# Nanobody variants against the sporulation protein SsgA

The target is SsgA from Streptomyces: MESLKTVVQGVAVQLIIERSYSLSMRMRLRYEPSDPYVVHAAFFTADSDDEAVEWVLGRDLLADGLKGCAGEGDVRIWSAVGHGDQAMYIALRSSAGTAMLEVPVQDLKTFLQNTETLVPQGAESRCIEWDTELANLLAES

The starting nanobody, numbered sequentially rather than by an antibody scheme: QLQLVESGGGLVQAGGSMRLSCAASRNVNFHTMGWHRQAPGKQRELVAKIADGRTDYADSVKGRFTISRDNTKNTVYLQMNSLKVEDTAVYYCAAKLFFGVLEYWGQGTQVTVSS

Co-folded model of the target and the binder:
Amino acid sequence: MESLKTVVQGVAVQLIIERSYSLSMRMRLRYEPSDPYVVHAAFFTADSDDEAVEWVLGRDLLADGLKGCAGEGDVRIWSAVGHGDQAMYIALRSSAGTAMLEVPVQDLKTFLQNTETLVPQGAESRCIEWDTELANLLAES
Amino acid sequence: QLQLVESGGGLVQAGGSMRLSCAASRNVNFHTMGWHRQAPGKQRELVAKIADGRTDYADSVKGRFTISRDNTKNTVYLQMNSLKVEDTAVYYCAAKLFFGVLEYWGQGTQVTVSS
Repeated sequence: MESLKTVVQGVAVQLIIERSYSLSMRMRLRYEPSDPYVVHAAFFTADSDDEAVEWVLGRDLLADGLKGCAGEGDVRIWSAVGHGDQAMYIALRSSAGTAMLEVPVQDLKTFLQNTETLVPQGAESRCIEWDTELANLLAES
Repeated sequence: QLQLVESGGGLVQAGGSMRLSCAASRNVNFHTMGWHRQAPGKQRELVAKIADGRTDYADSVKGRFTISRDNTKNTVYLQMNSLKVEDTAVYYCAAKLFFGVLEYWGQGTQVTVSS
């Protein structure tokens, strides 16, 4: 546990307001091996660290979105192929409103590759089982 | 740029009515829009908000004020009836995008209610 790293990456994203108008935002992605199935995405204005909104996204959902399209609950993720330009779109819905984000594909790929290096896909349950057994062992002594 | 422009303010006698308008320069129909006010010497307070057809009001204006939206004009209205001297304030239109992370404000319009 003490040797496990957190993967953190800042990503510039666009909040799509209408076809010809978007607003720049920052997204901070965070992955922890102790919670190996999820990615925390925090959102900020371009010039402030205040008033962040955080979403919890499935790591598999992000990976599936890169391959085509994926959705679960209030989250839809898809990629679109253009002339040499590929972008990922994330649609988020809550009781407070809806949002659609354009995310650079390469930044998301880099983040997911770093999380895979730390916890390969398919190895997530081993991390959880180790933590549980260690906690149980410590409590019994 | 997203801009909000208020209009319709002015002087009115107590018991009178007035309608404020807020024109947005961009399509904000899927976001929270609202009216706030700031009386002299007081902090800015929420008056009314509208999001996805749902409306909410400050207790002090319930039954007297109505917020509405015309999505074809990117415009939000505040109908103010039975005005009181206590309603005297600068009224600001606000748009809150991306779950409240991005806030945009108009320049404000003065409403003065005389006794």

All structures and outcomes here come from computation, and none has been measured in an experiment.

## Design 1

Does the binder swap Phe99Thr weaken or strengthen binding to the target?

Prediction: It weakens binding greatly. In the starting design, Phe99 in the CDR3 loop rests against the target's Val53, Trp55, Leu92, Ser94, Ala96, Gly97 and Ala99. Threonine is probably too small and polar to cover this mostly nonpolar patch, and the variant cannot be placed reliably. The start remains the running best.

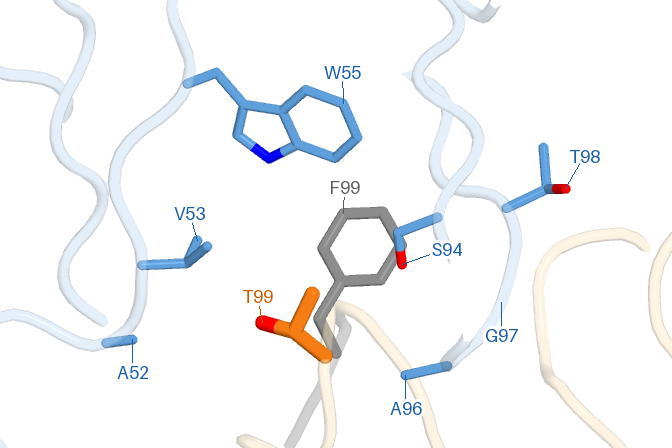
Phe99Thr, with the old side chain gray, the new one orange and target residues, including Val53, Trp55 and Ser94, blue. The close-ups each come from a single predicted structure, whose polar contacts are dashed; the text counts only contacts that most of the models share.

## Design 2

Is binding lower or higher after Phe30Leu and Phe99Tyr together?

Prediction: Lower. The binder's Phe30, in CDR1, only grazes target Gly97 and Thr98, while tyrosine adds a hydroxyl to the well-packed ring at 99. That polar group may suit the patch poorly, but no dependable pose emerges and the effects cannot be separated. Neither swap is kept.

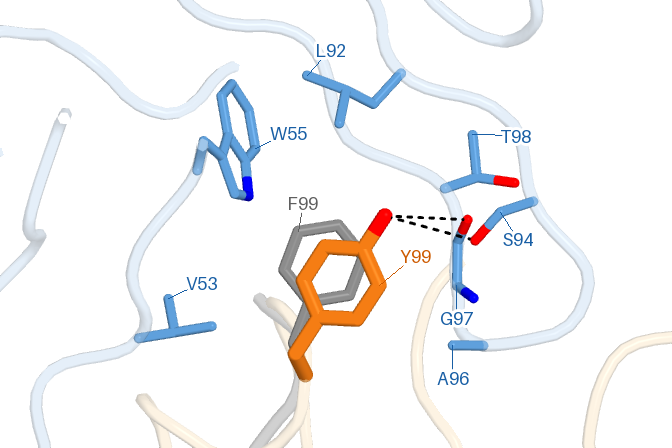
Phe99Tyr beside the target's Val53, Trp55 and Leu92.

## Design 3

Is pairing Arg26Trp with Asn27Tyr harmful or helpful?

Prediction: Neither, apparently. In CDR1, Arg26 lies against target Glu18 and Tyr21 and forms a salt bridge with Glu18, to which Asn27 makes a backbone hydrogen bond. Trp26 instead leans on target Ile17, Tyr27 hardly reaches Glu18, and binder Leu102 leaves target Thr45. New nonpolar contact may offset the lost polar bonds. The running best is unchanged.

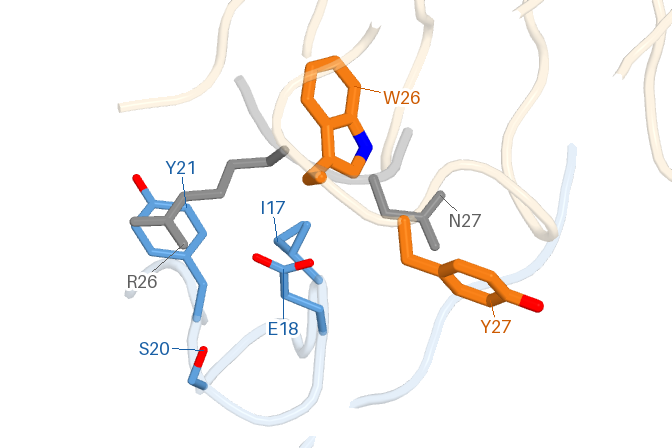
Arg26Trp and Asn27Tyr near the target's Ile17, Glu18 and Tyr21.

## Design 4

Does Leu102Arg weaken or strengthen binding?

Prediction: It weakens binding sharply. Leu102, in CDR3, sits against Thr45 in a target loop. With arginine there, the binder has no convincing placement, perhaps because a long, charged side chain fits badly where a nonpolar one was packed. Leucine stays.

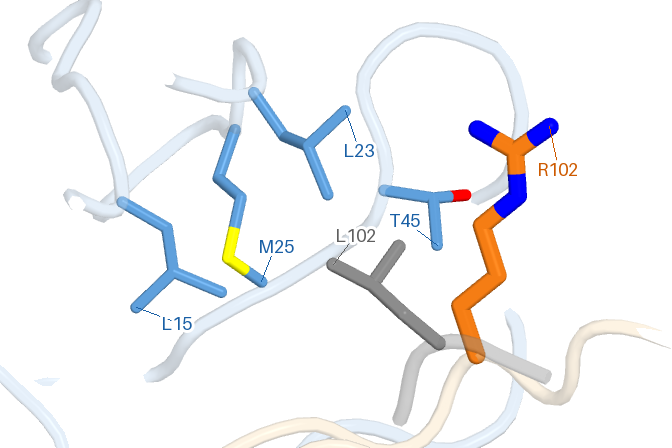
Leu102Arg laid onto the earlier design's pose, with target Leu15, Leu23, Met25 and Thr45.

## Design 5

Is binding lower or higher after Gly100Ile?

Prediction: Much lower. Gly100, in CDR3, only brushes target Glu51, and the variant's pose is too uncertain to read. Glycine takes little room and allows backbone angles that isoleucine resists, so it may let the loop position its neighboring side chains. Glycine stays.

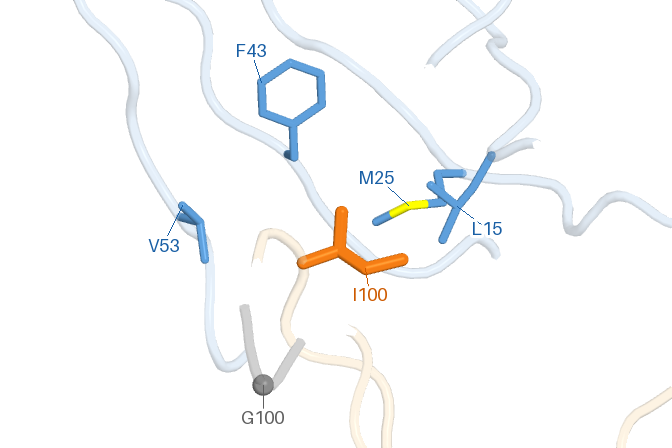
Gly100Ile laid onto the earlier design's pose, with target Leu15, Met25, Phe43 and Val53.

## Design 6

Is Phe99Ser harmful or helpful?

Prediction: Very harmful, apparently. Serine removes the ring that covers target Val53, Trp55 and Leu92, and no reliable complex results. As with threonine, a small polar side chain seems unable to replace that hydrophobic surface. The swap is dropped.

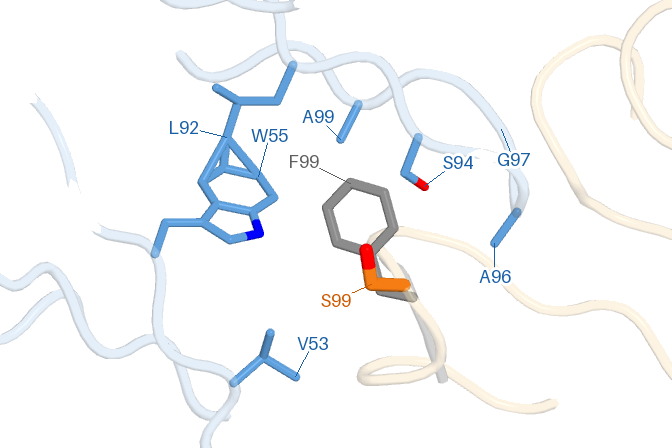
Phe99Ser among target residues including Val53, Trp55 and Leu92.

## Design 7

Does Phe99Ile weaken or strengthen binding?

Prediction: It weakens binding greatly. Isoleucine keeps the position hydrophobic, yet it too leaves the binder without a trustworthy pose. This suggests that the patch around target Trp55 and Leu92 also calls for phenylalanine's reach or flat shape. The start is still the running best.

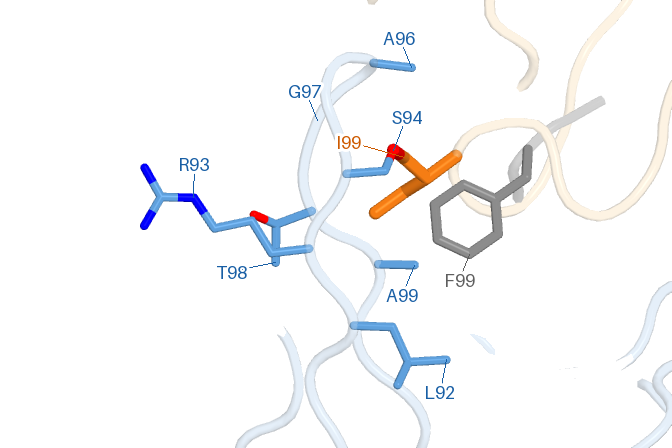
Phe99Ile beside the target's Leu92, Ser94 and Gly97.

## Design 8

Is binding lower or higher after His31Glu?

Prediction: Higher. His31, in CDR1, only skims target Ile17 and Thr98, whereas Glu31 settles against target Ala96. Binder Val28 takes over from Leu97 on target Ile17, while Arg26 loses its packing and Asn27 its hydrogen bond with target Glu18. Glu31 shows no salt bridge, so the gain may reflect how CDR1 sits. This design becomes the running best.

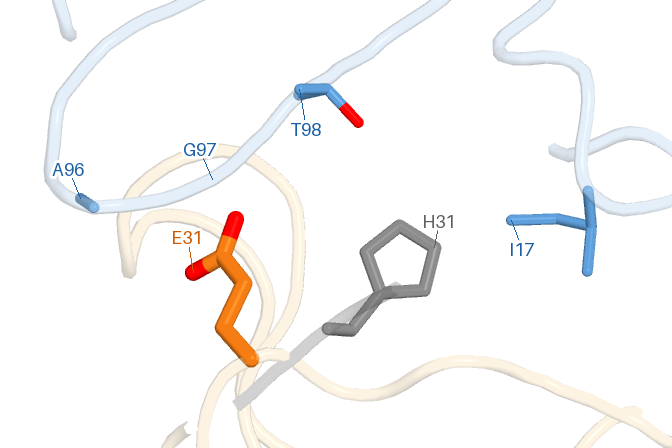
His31Glu with the target's Ile17, Ala96, Gly97 and Thr98.

## Design 9

Is Val28Ile harmful or helpful?

Prediction: Harmful, apparently. Either side chain at this CDR1 position rests on target Ile17, so the extra carbon finds no new partner. In CDR3, contact with target Val53 passes from Phe98 to Phe99, which loses target Ser94. These shifts do not clearly explain the decline. Valine stays.

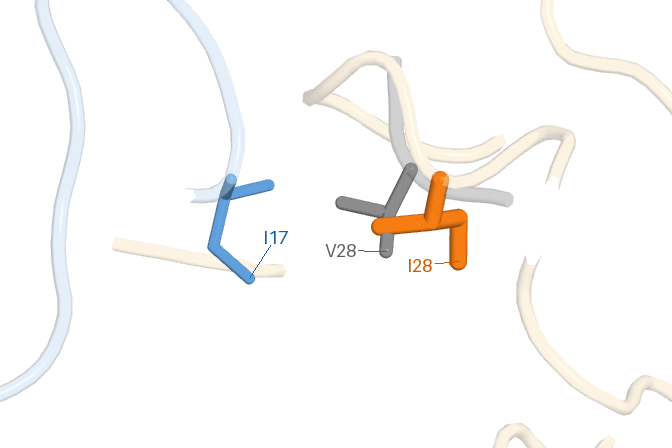
Val28Ile next to the target's Ile17.

## Design 10

Do Phe99Leu and Tyr104Thr together weaken or strengthen binding?

Prediction: They weaken it severely. In the running best, Phe99 meets target Trp55, Leu92, Ser94, Gly97, Thr98 and Ala99, while Tyr104, also in CDR3, just reaches target Leu23. Without the two rings, no credible pose remains. Either loss could be responsible, and both swaps are dropped.

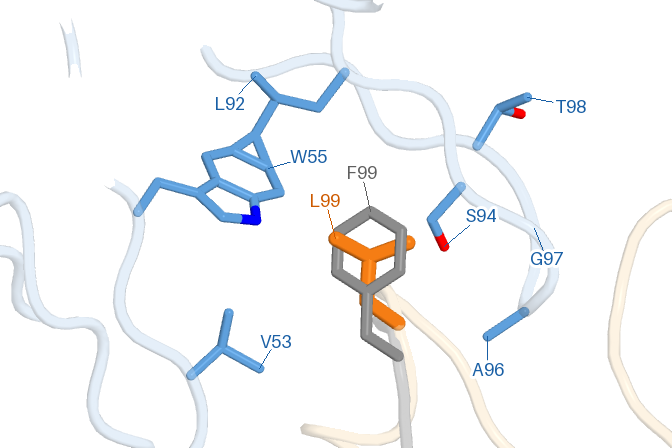
Phe99Leu near the target's Trp55, Leu92 and Ser94.

## Design 11

Is binding lower or higher after Tyr104Arg?

Prediction: Much lower. Tyr104's faint contact with target Leu23 does not account for so large a drop, and the variant cannot be positioned with confidence. The ring may support the shape of CDR3, or a positive charge may be unwelcome here. Tyrosine stays.

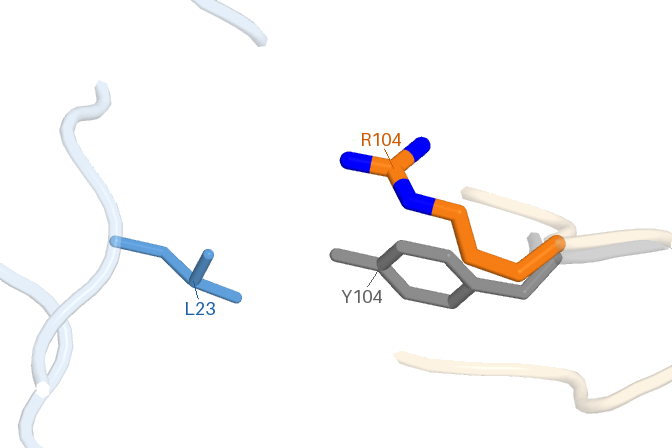
Tyr104Arg laid onto the earlier design's pose, with target Leu23.

## Design 12

Is Val101Tyr harmful or helpful?

Prediction: Helpful, apparently. Val101, in CDR3, rests only on target Val53. Tyrosine keeps that contact, extends to target Met25 and Phe44, and forms a hydrogen bond with the backbone of Thr45, probably filling space that valine leaves open. Elsewhere, binder Arg26 regains its packing with target Glu18, and binder Leu102 leaves Met25. Tyr101 joins Glu31 in the running best.

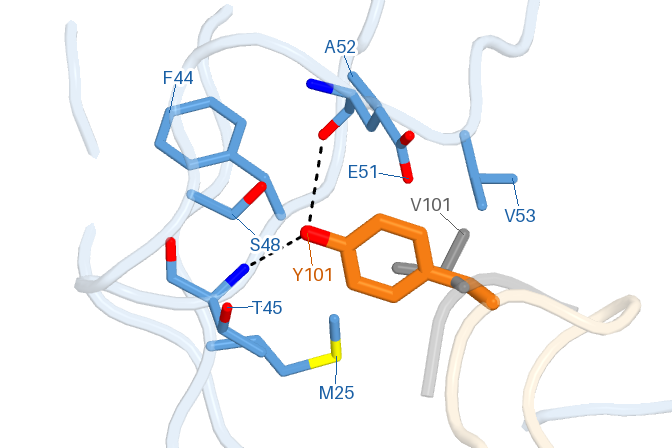
Val101Tyr with the target's Met25, Phe44, Thr45 and Val53.

## Design 13

Do Asn27Arg and Tyr101Phe together weaken or strengthen binding?

Prediction: They weaken it. Asn27 lightly touches target Ile17 and Glu18, but Arg27 finds no lasting partner, and binder Arg26 stops packing against Glu18. Phe101 lies among target Met25, Phe43, Phe44, Thr45, Glu51, Ala52 and Val53, yet lacks the hydroxyl that bonded to Thr45. The cost could come from that missing bond, from the CDR1 change, or from both. Neither swap is kept.

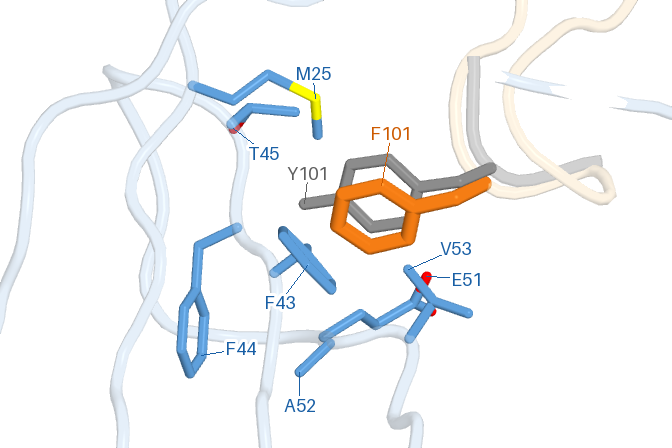
Tyr101Phe with the target's Met25, Phe43, Phe44 and Thr45.

## Design 14

Is binding lower or higher after Phe99Met?

Prediction: Much lower. Methionine keeps most of phenylalanine's target partners, trading Ser94 for Arg93. Binder Val28 and Leu97 pick up target Tyr21 and Ile17 respectively, but Arg26 loses its salt bridge and packing with target Glu18, and Glu31 leaves target Ala96. A flexible chain may reach the same patch without seating the binder as a rigid ring does. Phenylalanine stays.

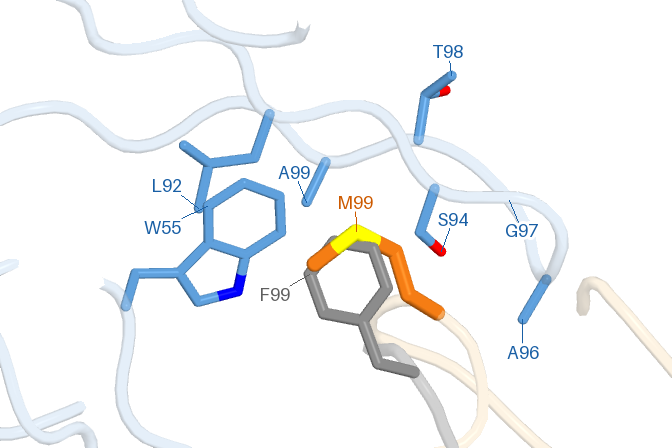
Phe99Met beside the target's Trp55, Leu92 and Thr98.

## Design 15

Is combining Glu31Asp with Tyr101Leu harmful or helpful?

Prediction: Helpful, apparently. The shorter Asp31 keeps glutamate's contacts with target Ala96 and Gly97 and adds a hydrogen bond to the backbone of Thr98. Binder Leu101 gives up tyrosine's hydrogen bond but nestles among target Met25, Phe43, Phe44, Thr45, Glu51, Ala52 and Val53. Nearby, Phe98 gains target Leu92, Phe99 trades target Ser94 for Ala96, and Leu102 gains target Thr45.

Phe101 reaches the same residues as leucine in the less successful design 13, so broad contact alone does not ensure a gain. Neither swap can be credited separately, and both enter the running best.

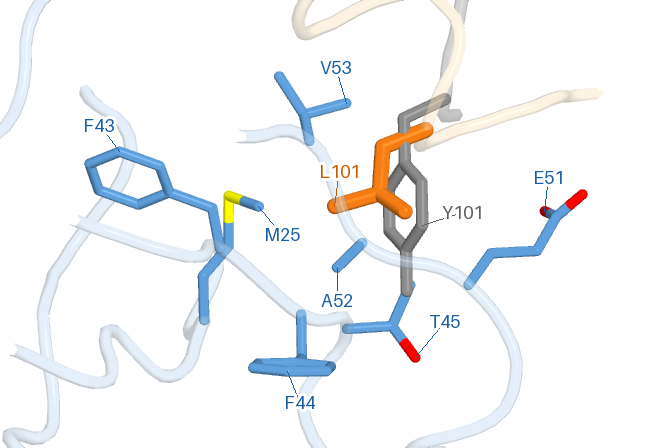
Tyr101Leu with the target's Met25, Phe43, Phe44 and Val53.

## Design 16

Does Leu102Arg weaken or strengthen binding once the binder carries Asp31 and Leu101?

Prediction: It weakens binding sharply. Leu102 rests on target Thr45, and arginine again leaves the pose unresolved. The same result in two backgrounds suggests that arginine's charge or length is a poor match for this site. Leucine stays.

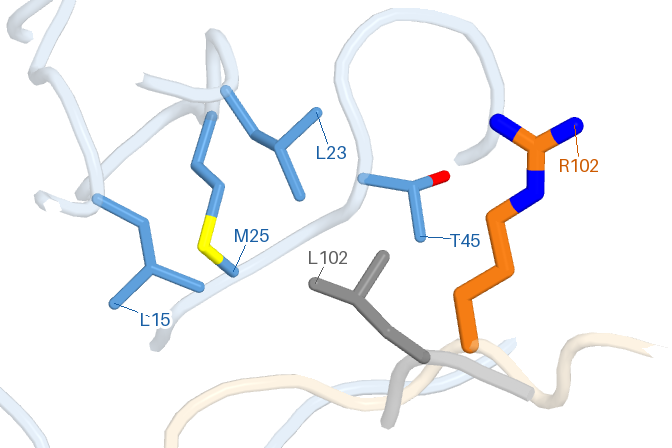
Leu102Arg overlaid on the earlier design's pose, near target Leu15, Leu23, Met25 and Thr45.

## What does SsgA want from a binder?

The overall best is design 15, which differs from the start by His31Asp and Val101Leu and is predicted to bind far better, with a confidently modelled interface.

Its sequence is: QLQLVESGGGLVQAGGSMRLSCAASRNVNFDTMGWHRQAPGKQRELVAKIADGRTDYADSVKGRFTISRDNTKNTVYLQMNSLKVEDTAVYYCAAKLFFGLLEYWGQGTQVTVSS

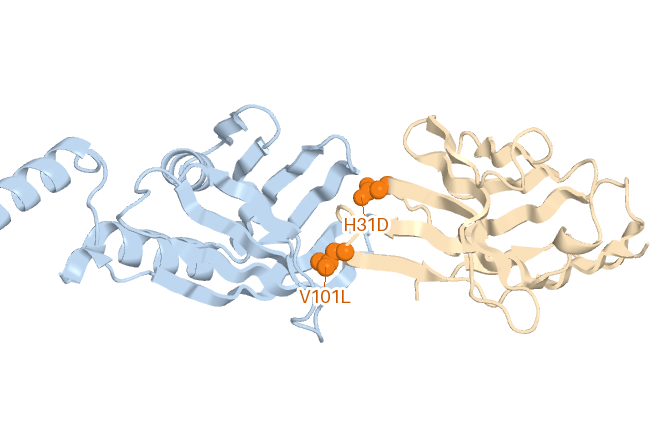
The whole final complex, with the target pale blue, the binder pale orange, and the His31Asp and Val101Leu side chains as orange spheres.

The predictions favor a hydrophobic CDR3 laid across the target's strands. Binder Phe98, never swapped here, contacts target Leu15, Met25, Phe43, Val53, Leu92, Ala99 and Leu101. Beside it, position 99 does best as phenylalanine, against target Trp55 and Leu92. Binder position 101 favors a largely nonpolar side chain that reaches beyond valine to target Met25 and Phe44: tyrosine, or leucine in combination with Asp31.

In CDR1, the predictions favor an acidic residue at 31, next to target Ala96 and Gly97, and valine over isoleucine at 28, on target Ile17. Arg26 pairs with target Glu18 and joins framework Leu2 against target Tyr21, although aromatic residues at both 26 and 27 fare about as well in the starting design.

The predictions argue against small polar, branched or flexible replacements for Phe99, isoleucine in place of Gly100, and arginine at 102 or 104. They also favor caution with residues that hardly meet the target, since Gly100 and Tyr104 make little contact and yet the swaps tried there carry a large computed cost.